Interviewer: The target is a four-helix bundle copper-binding protein from Rikenellaceae.

Target sequence: MIMEDNILSLLNSIYECQSACKYCFNACLEEERIDMMRRCIKRTVECAEICEHTASSLAYTGDFTHEVLSICIKACEECAAECRKHNHLHCMECAKSCSECAEACHDYMDEYRKIA

Starting minibinder: GESPEEGAARRKLEKFNEDAEMYEDALKDPSLKEIADFNKGRLPELKAAVEEGLKVLEERAKAGDKDALAAYEELKAQYEEQLQAIEEAEEKA

Co-folded model of the target and the binder:
Amino acid sequence: MIMEDNILSLLNSIYECQSACKYCFNACLEEERIDMMRRCIKRTVECAEICEHTASSLAYTGDFTHEVLSICIKACEECAAECRKHNHLHCMECAKSCSECAEACHDYMDEYRKIA
Amino acid sequence: GESPEEGAARRKLEKFNEDAEMYEDALKDPSLKEIADFNKGRLPELKAAVEEGLKVLEERAKAGDKDALAAYEELKAQYEEQLQAIEEAEEKA
Repeated sequence: MIMEDNILSLLNSIYECQSACKYCFNACLEEERIDMMRRCIKRTVECAEICEHTASSLAYTGDFTHEVLSICIKACEECAAECRKHNHLHCMECAKSCSECAEACHDYMDEYRKIA
Repeated sequence: GESPEEGAARRKLEKFNEDAEMYEDALKDPSLKEIADFNKGRLPELKAAVEEGLKVLEERAKAGDKDALAAYEELKAQYEEQLQAIEEAEEKA
């Protein structure tokens, strides 16, 4: 069984985003002003969990993958937007990875619409 | 409605504008040098993404797509404006 290059590329972006979100979550817990990081903590945790599910759905060729990708896009975009509000490198790196993941999901879904 | 190509180009420009503005703002505050350096380092990749999106729209415009032509002109103007803003911010820093 051979996985398509576009699916593999998307999966890599999702895993990088998941890893960045988990790292950012932990880094936020170590900030002196953790109360200022509450929303970022929540967004990174939720985004990481959604990324994990999305990766499973893609690899499993799930019947609801298109809907899951739409949710993943929203979660990544909202996480990136929240992380960009904070002048911390771990937040900037998380925002970067989330934005890249959202764009990869958009590109995959755009190609799907052309075929359908 | 917006085509996938128009949507993709607009999203790429929005991401470029966001990081460029953060870079420009960070240049005003020496204590944010690390943030400025991070955002500066992202600019080449973001510029390339915008330019690729514009190229796709330009090709469709040449093929007679009037909506692509309008989007191309709008987004290109915004892109060039942001490039100028970056240059001005760097000259002031």

Designer: Every structure and outcome here is a computational prediction, and none comes from an assay.

Interviewer: The first candidate is D19L. The binder's D19, on helix 1, only grazes the target's R84. What happens?

Designer: It is predicted to be tolerated, with no real change, and isn't kept. Leucine makes no lasting contact, and the binder's R42 loses its salt bridge to the target's E100.

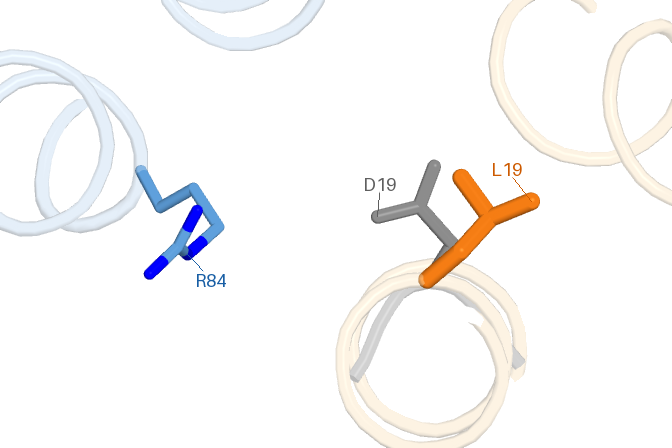
D19L beside the target's R84, with the old side chain gray, the new one orange and target residues blue. Dashes in these pictures mark polar contacts in a single prediction; a bond that most other predictions lack is treated as absent in the text.

Interviewer: What about E34D/F38M, on helix 2? E34 rests against the target's L89, and F38 against its L89, M92, E93 and K96.

Designer: It ranks worse, with no reliable binding pose. Losing the broad aromatic ring may be costly, but the shorter acid could also contribute.

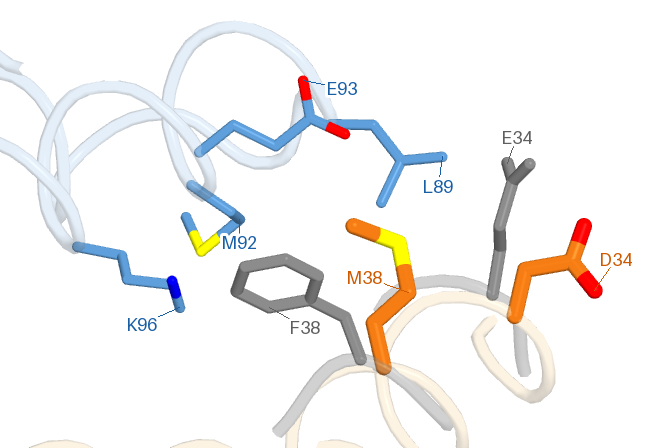
E34D/F38M overlaid on the earlier pose, with the target's L89, M92, E93 and K96.

Interviewer: And L13I/M22V, on helix 1? L13 has no regular target contact, while M22 lies against the target's M92.

Designer: Predicted affinity is higher, and this becomes the current lead. I13 stays off the target, while V22 touches its R84 and M92. Compact, branched valine may fit more snugly, though the two mutations can't be separated.

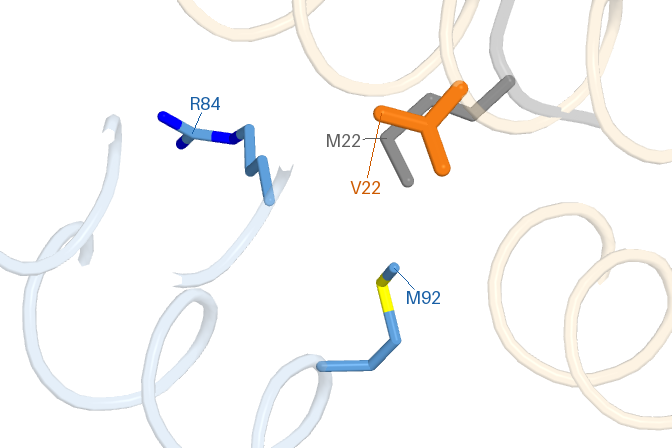
M22V with the target's R84 and M92.

Interviewer: Next is R11A/K12A. On helix 1, R11 forms salt bridges with the target's E103 and D110 and leans on its H106. K12 just brushes E103.

Designer: That is a large predicted loss, leaving the pose uncertain. Alanines can't pair with those acids. R11 had more to lose, but both changed together.

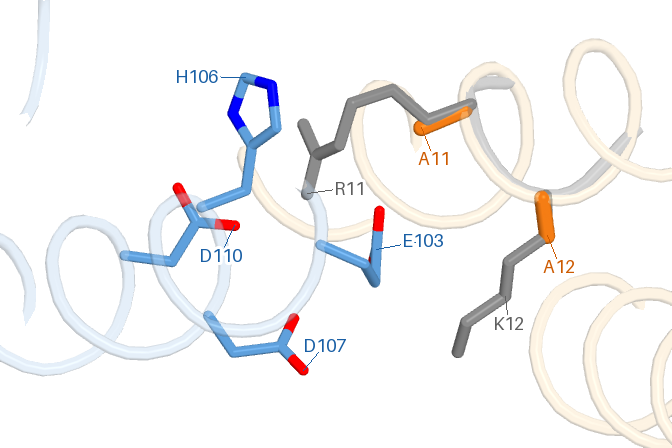
R11A/K12A overlaid on the earlier pose, with the target's E103, H106, D107 and D110.

Interviewer: How does K15R fare? This helix 1 lysine sits against the target's S99.

Designer: It is predicted to strengthen binding and joins the current lead. R15 keeps the S99 contact but approaches the target's positive R84, and the binder's R11 loses its bridge to E103. These contacts don't explain the gain.

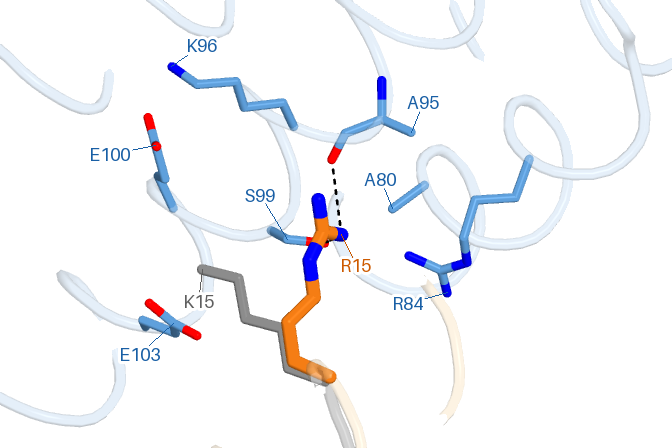
K15R with target residues including R84, S99, E100 and E103.

Interviewer: Then E34R/N39T? E34 contacts the target's L89, and N39, also on helix 2, skims its M92.

Designer: It ranks far worse. R34 still meets L89, T39 has no lasting contact, and the binder's R15 now touches the target's E103. Reversing the charge at 34 may be unfavorable, but the threonine could share the blame.

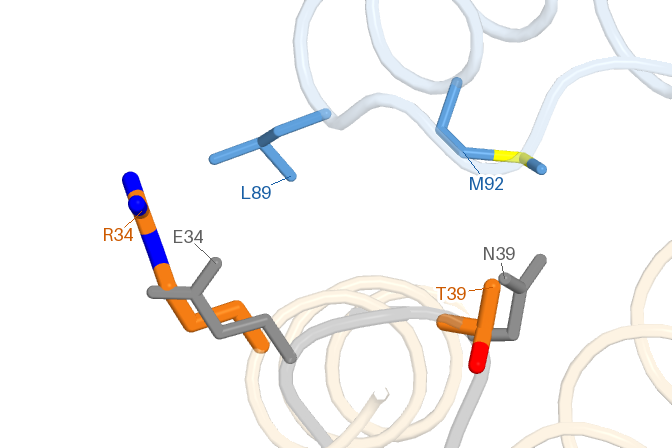
E34R/N39T with the target's L89 and M92.

Interviewer: Take E5Q/R11K. On helix 1, E5 pairs with the target's K114, while R11 engages its H106 and D110.

Designer: Predicted affinity is much lower. Q5 hardly reaches K114, and K11 keeps H106 but swaps D110 for the target's E77. Two original salt bridges go at once, and the new one apparently can't compensate.

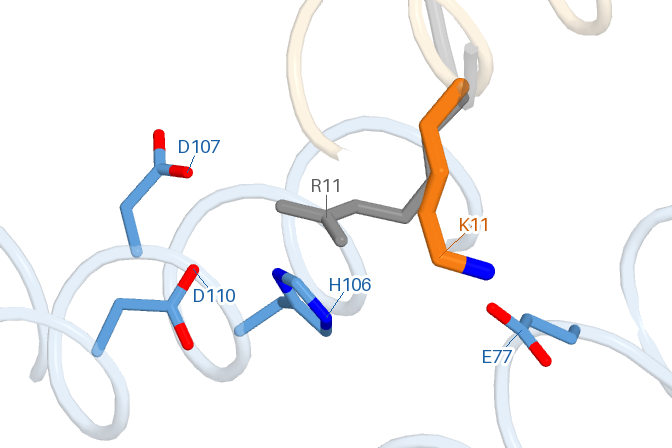
R11K with the target's E77, H106, D107 and D110.

Interviewer: What about R11M alone, at that same contact with the target's H106 and D110?

Designer: It is predicted to be severely damaging. Methionine only grazes the target's E103. The binder's P4 also loses D110, and its E5 loses K114. This suggests that arginine's charged, hydrogen-bonding tip anchors the whole start of helix 1.

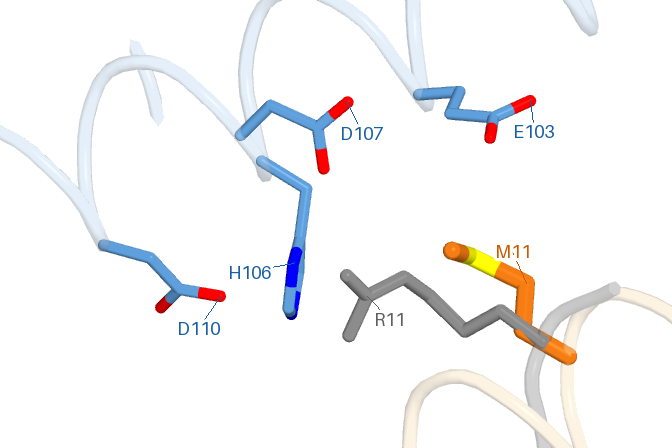
R11M with the target's E103, H106, D107 and D110.

Interviewer: And E5K/E34L? These glutamates meet the target's K114 and L89, respectively.

Designer: The pair is predicted to weaken binding. K5 has no stable partner, as might be expected of a lysine facing another lysine, while L34 still touches L89. Either lost acid could matter.

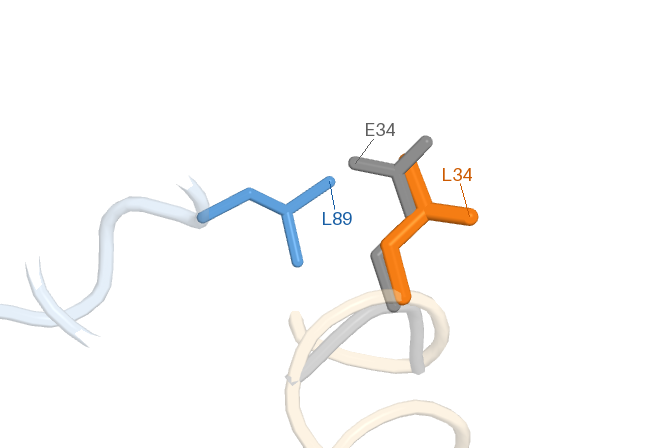
E34L with the target's L89.

Interviewer: How about I35V? This helix 2 isoleucine nestles against the target's N87, H88, L89 and M92.

Designer: It ranks worse. Valine retains N87 and M92 but misses H88 and L89, so one carbon fewer probably leaves the site underfilled. The binder's R11 regains its bridge to the target's E103, without rescuing the candidate.

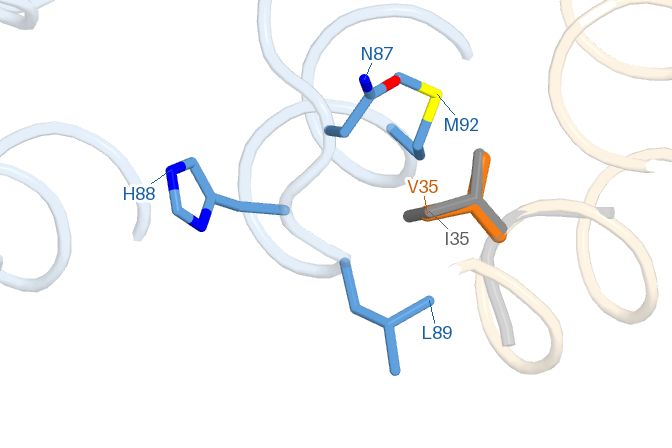
I35V with the target's N87, H88, L89 and M92.

Interviewer: Now D19Q, at the aspartate that lightly touches the target's R84?

Designer: A predicted loss. Glutamine makes no steady contact, though the binder's R11 again reaches the target's E103. Leucine also removed the charge and was tolerated, on an earlier design, so charge alone is an incomplete explanation.

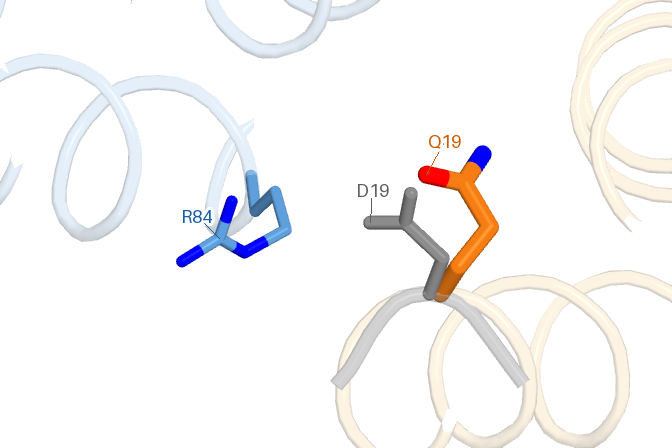
D19Q beside the target's R84.

Interviewer: What does E34M do by itself, where glutamate lies against the target's L89?

Designer: Predicted affinity falls sharply. Methionine still lies against L89, and the binder's R11 bridges to E103, so the contacts don't account for it. Every candidate replacing E34 has ranked worse, which suggests glutamate supplies something beyond packing.

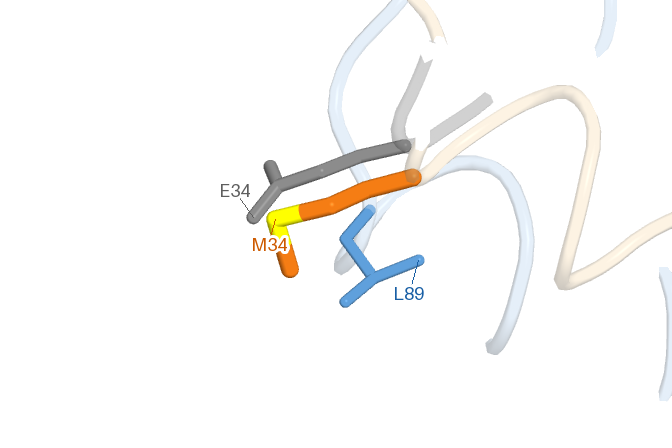
E34M with the target's L89.

Interviewer: And P4H? This proline near the start of helix 1 touches the target's D110 and K114.

Designer: It ranks about the same, so proline stays. Histidine packs against D110 and hydrogen-bonds to it but gives up K114, perhaps an even trade. The bridge from the binder's R11 to E103 appears here too.

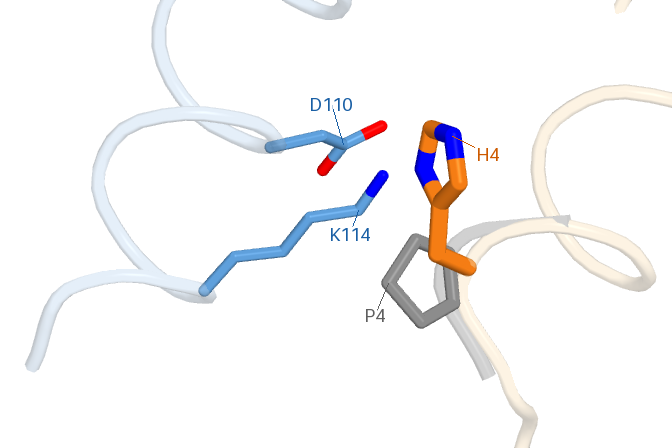
P4H with the target's D110 and K114.

Interviewer: What about F38R, replacing the ring that covers the target's L89, M92, E93 and K96?

Designer: It is predicted to weaken binding greatly, and no dependable pose emerges. The patch probably wants a flat, nonpolar side chain over its leucine and methionine. Arginine might pair with E93, but would also bring positive charge near K96.

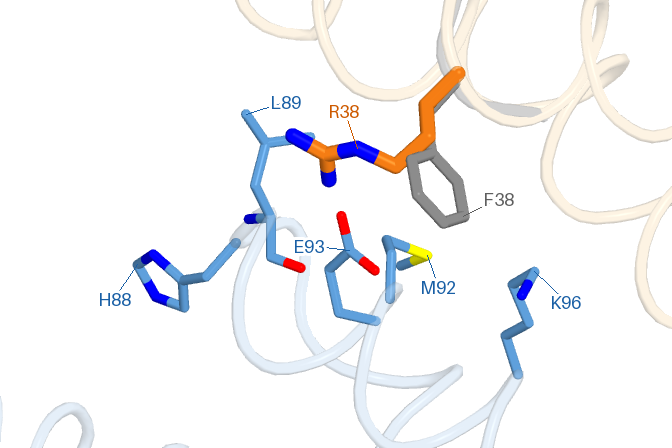
F38R overlaid on the earlier pose, with the target's H88, L89, M92, E93 and K96.

Interviewer: Consider I35N, again at the isoleucine against the target's N87, H88, L89 and M92.

Designer: That ranks far worse. N35 hydrogen-bonds to the target's backbone at R84 and H86 and still touches N87 and M92. Both it and the binder's S31 make backbone hydrogen bonds with N87. However, N35 lacks the H88 and L89 contacts, and the binder's V22 and E34 lose M92 and L89, respectively. The polar bonds seem a poor substitute for nonpolar packing.

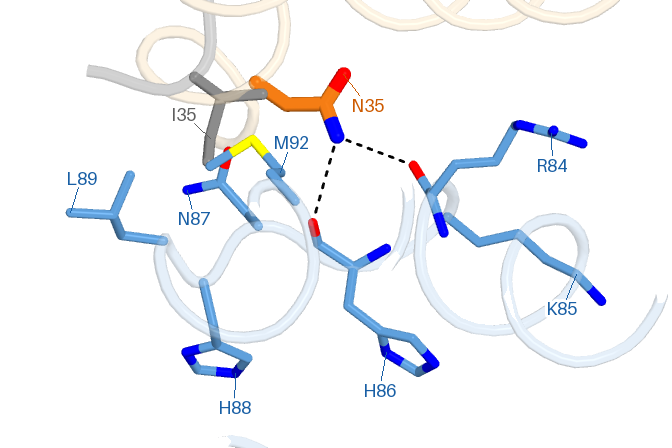
I35N with target residues including R84, H86, N87, L89 and M92.

Interviewer: Then R42Q? On helix 2, R42 pairs with the target's E100 and presses against its K96, which shares its charge.

Designer: The mutation is predicted to be advantageous and enters the current lead. Glutamine keeps the K96 packing without the like charge, which plausibly outweighs the lost bridge. In this design the binder's R15 pairs with E100 instead, and its D19 with R84.

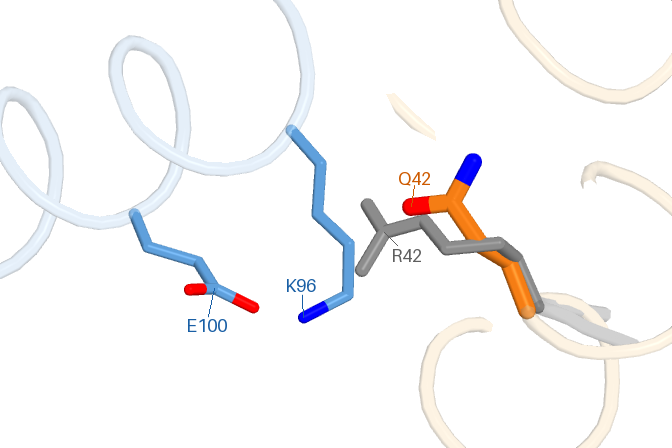
R42Q with the target's K96 and E100.

Interviewer: How does V22A do? The valine now rests on the target's M92.

Designer: It brings a large predicted loss. Alanine still touches M92, but its lone methyl group probably covers too little of it.

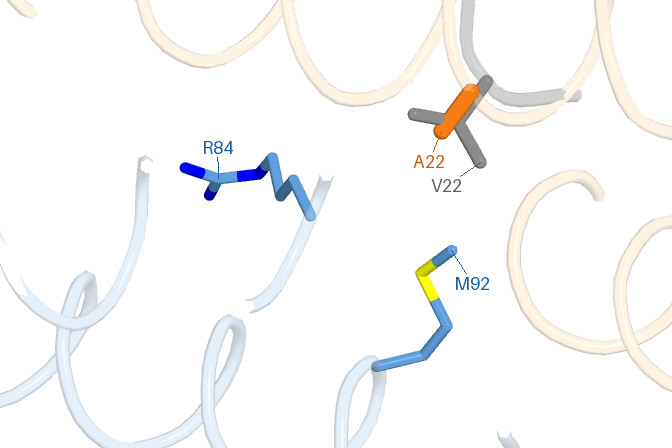
V22A with the target's R84 and M92.

Interviewer: And R11H/R15A? R11 engages the target's E103, H106 and D110. R15 touches its S99, pairs with E100 and lies near R84.

Designer: Predicted affinity is far lower. H11 keeps only H106, A15 has no regular contact, and the binder's D19 loses its bridge to R84. Leaving the target's acids without either arginine is the likely cause.

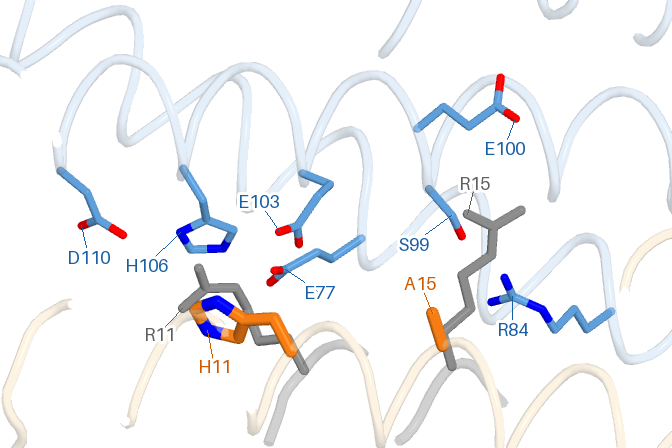
R11H/R15A with target residues including S99, E100, E103, H106 and D110.

Interviewer: What of R11K/V22D? R11 meets the target's E103, H106 and D110, and V22 its M92.

Designer: It ranks much worse, with no trustworthy pose. Lysine may not reproduce arginine's bridges, and aspartate would put a charge against nonpolar methionine. Either could be responsible.

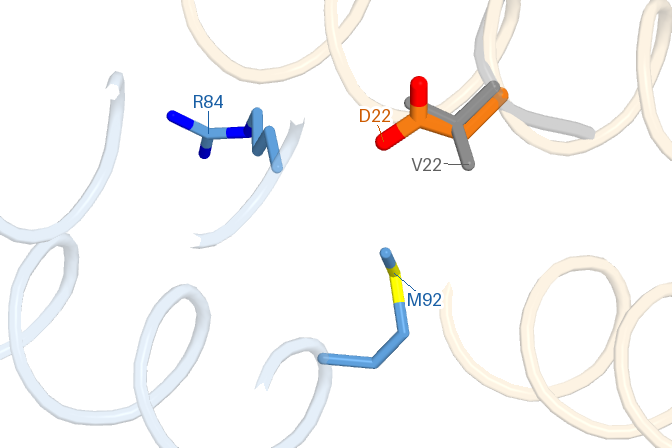
V22D overlaid on the earlier pose, with the target's R84 and M92.

Interviewer: Which design is best overall?

Designer: The one carrying L13I/K15R/M22V/R42Q. It ranks far better than the start, and its interface is predicted with confidence.

Final sequence: GESPEEGAARRKIERFNEDAEVYEDALKDPSLKEIADFNKGQLPELKAAVEEGLKVLEERAKAGDKDALAAYEELKAQYEEQLQAIEEAEEKA

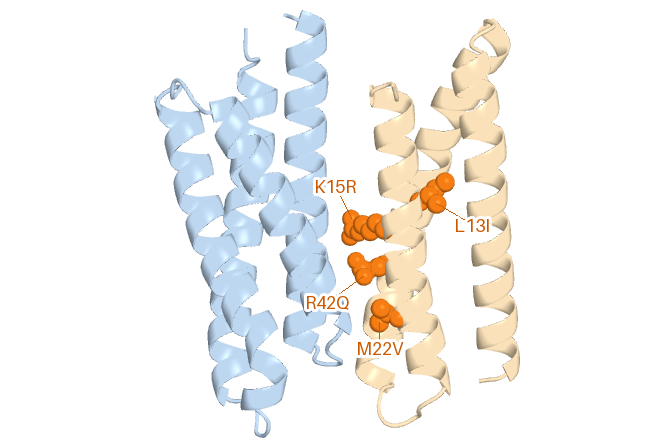
The final complex, with the target pale blue, the binder pale orange and side chains that differ from the start as orange spheres.

Interviewer: So what does this target want from a binder?

Designer: The predictions favor two kinds of contact. On helix 1, they favor arginine at binder position 11, facing the target's E103, H106 and D110, and at 15, facing its S99 and E100. The binder's E5 pairs with the target's K114, and its E18 and D19 with R84, though E5 changes only in combination and E18 is never varied. Position 4 accepts proline or histidine.

Around the target's L89 and M92, they favor well-fitted nonpolar side chains: valine at binder position 22, isoleucine at 35 and phenylalanine at 38. Glutamate is preferred at 34, for reasons the contacts don't reveal, and neutral glutamine over arginine at 42, beside the target's K96.

They disfavor replacing the binder's R11 or E34, shrinking its V22 or I35, and putting polar or charged groups into that nonpolar cluster, even when new hydrogen bonds form.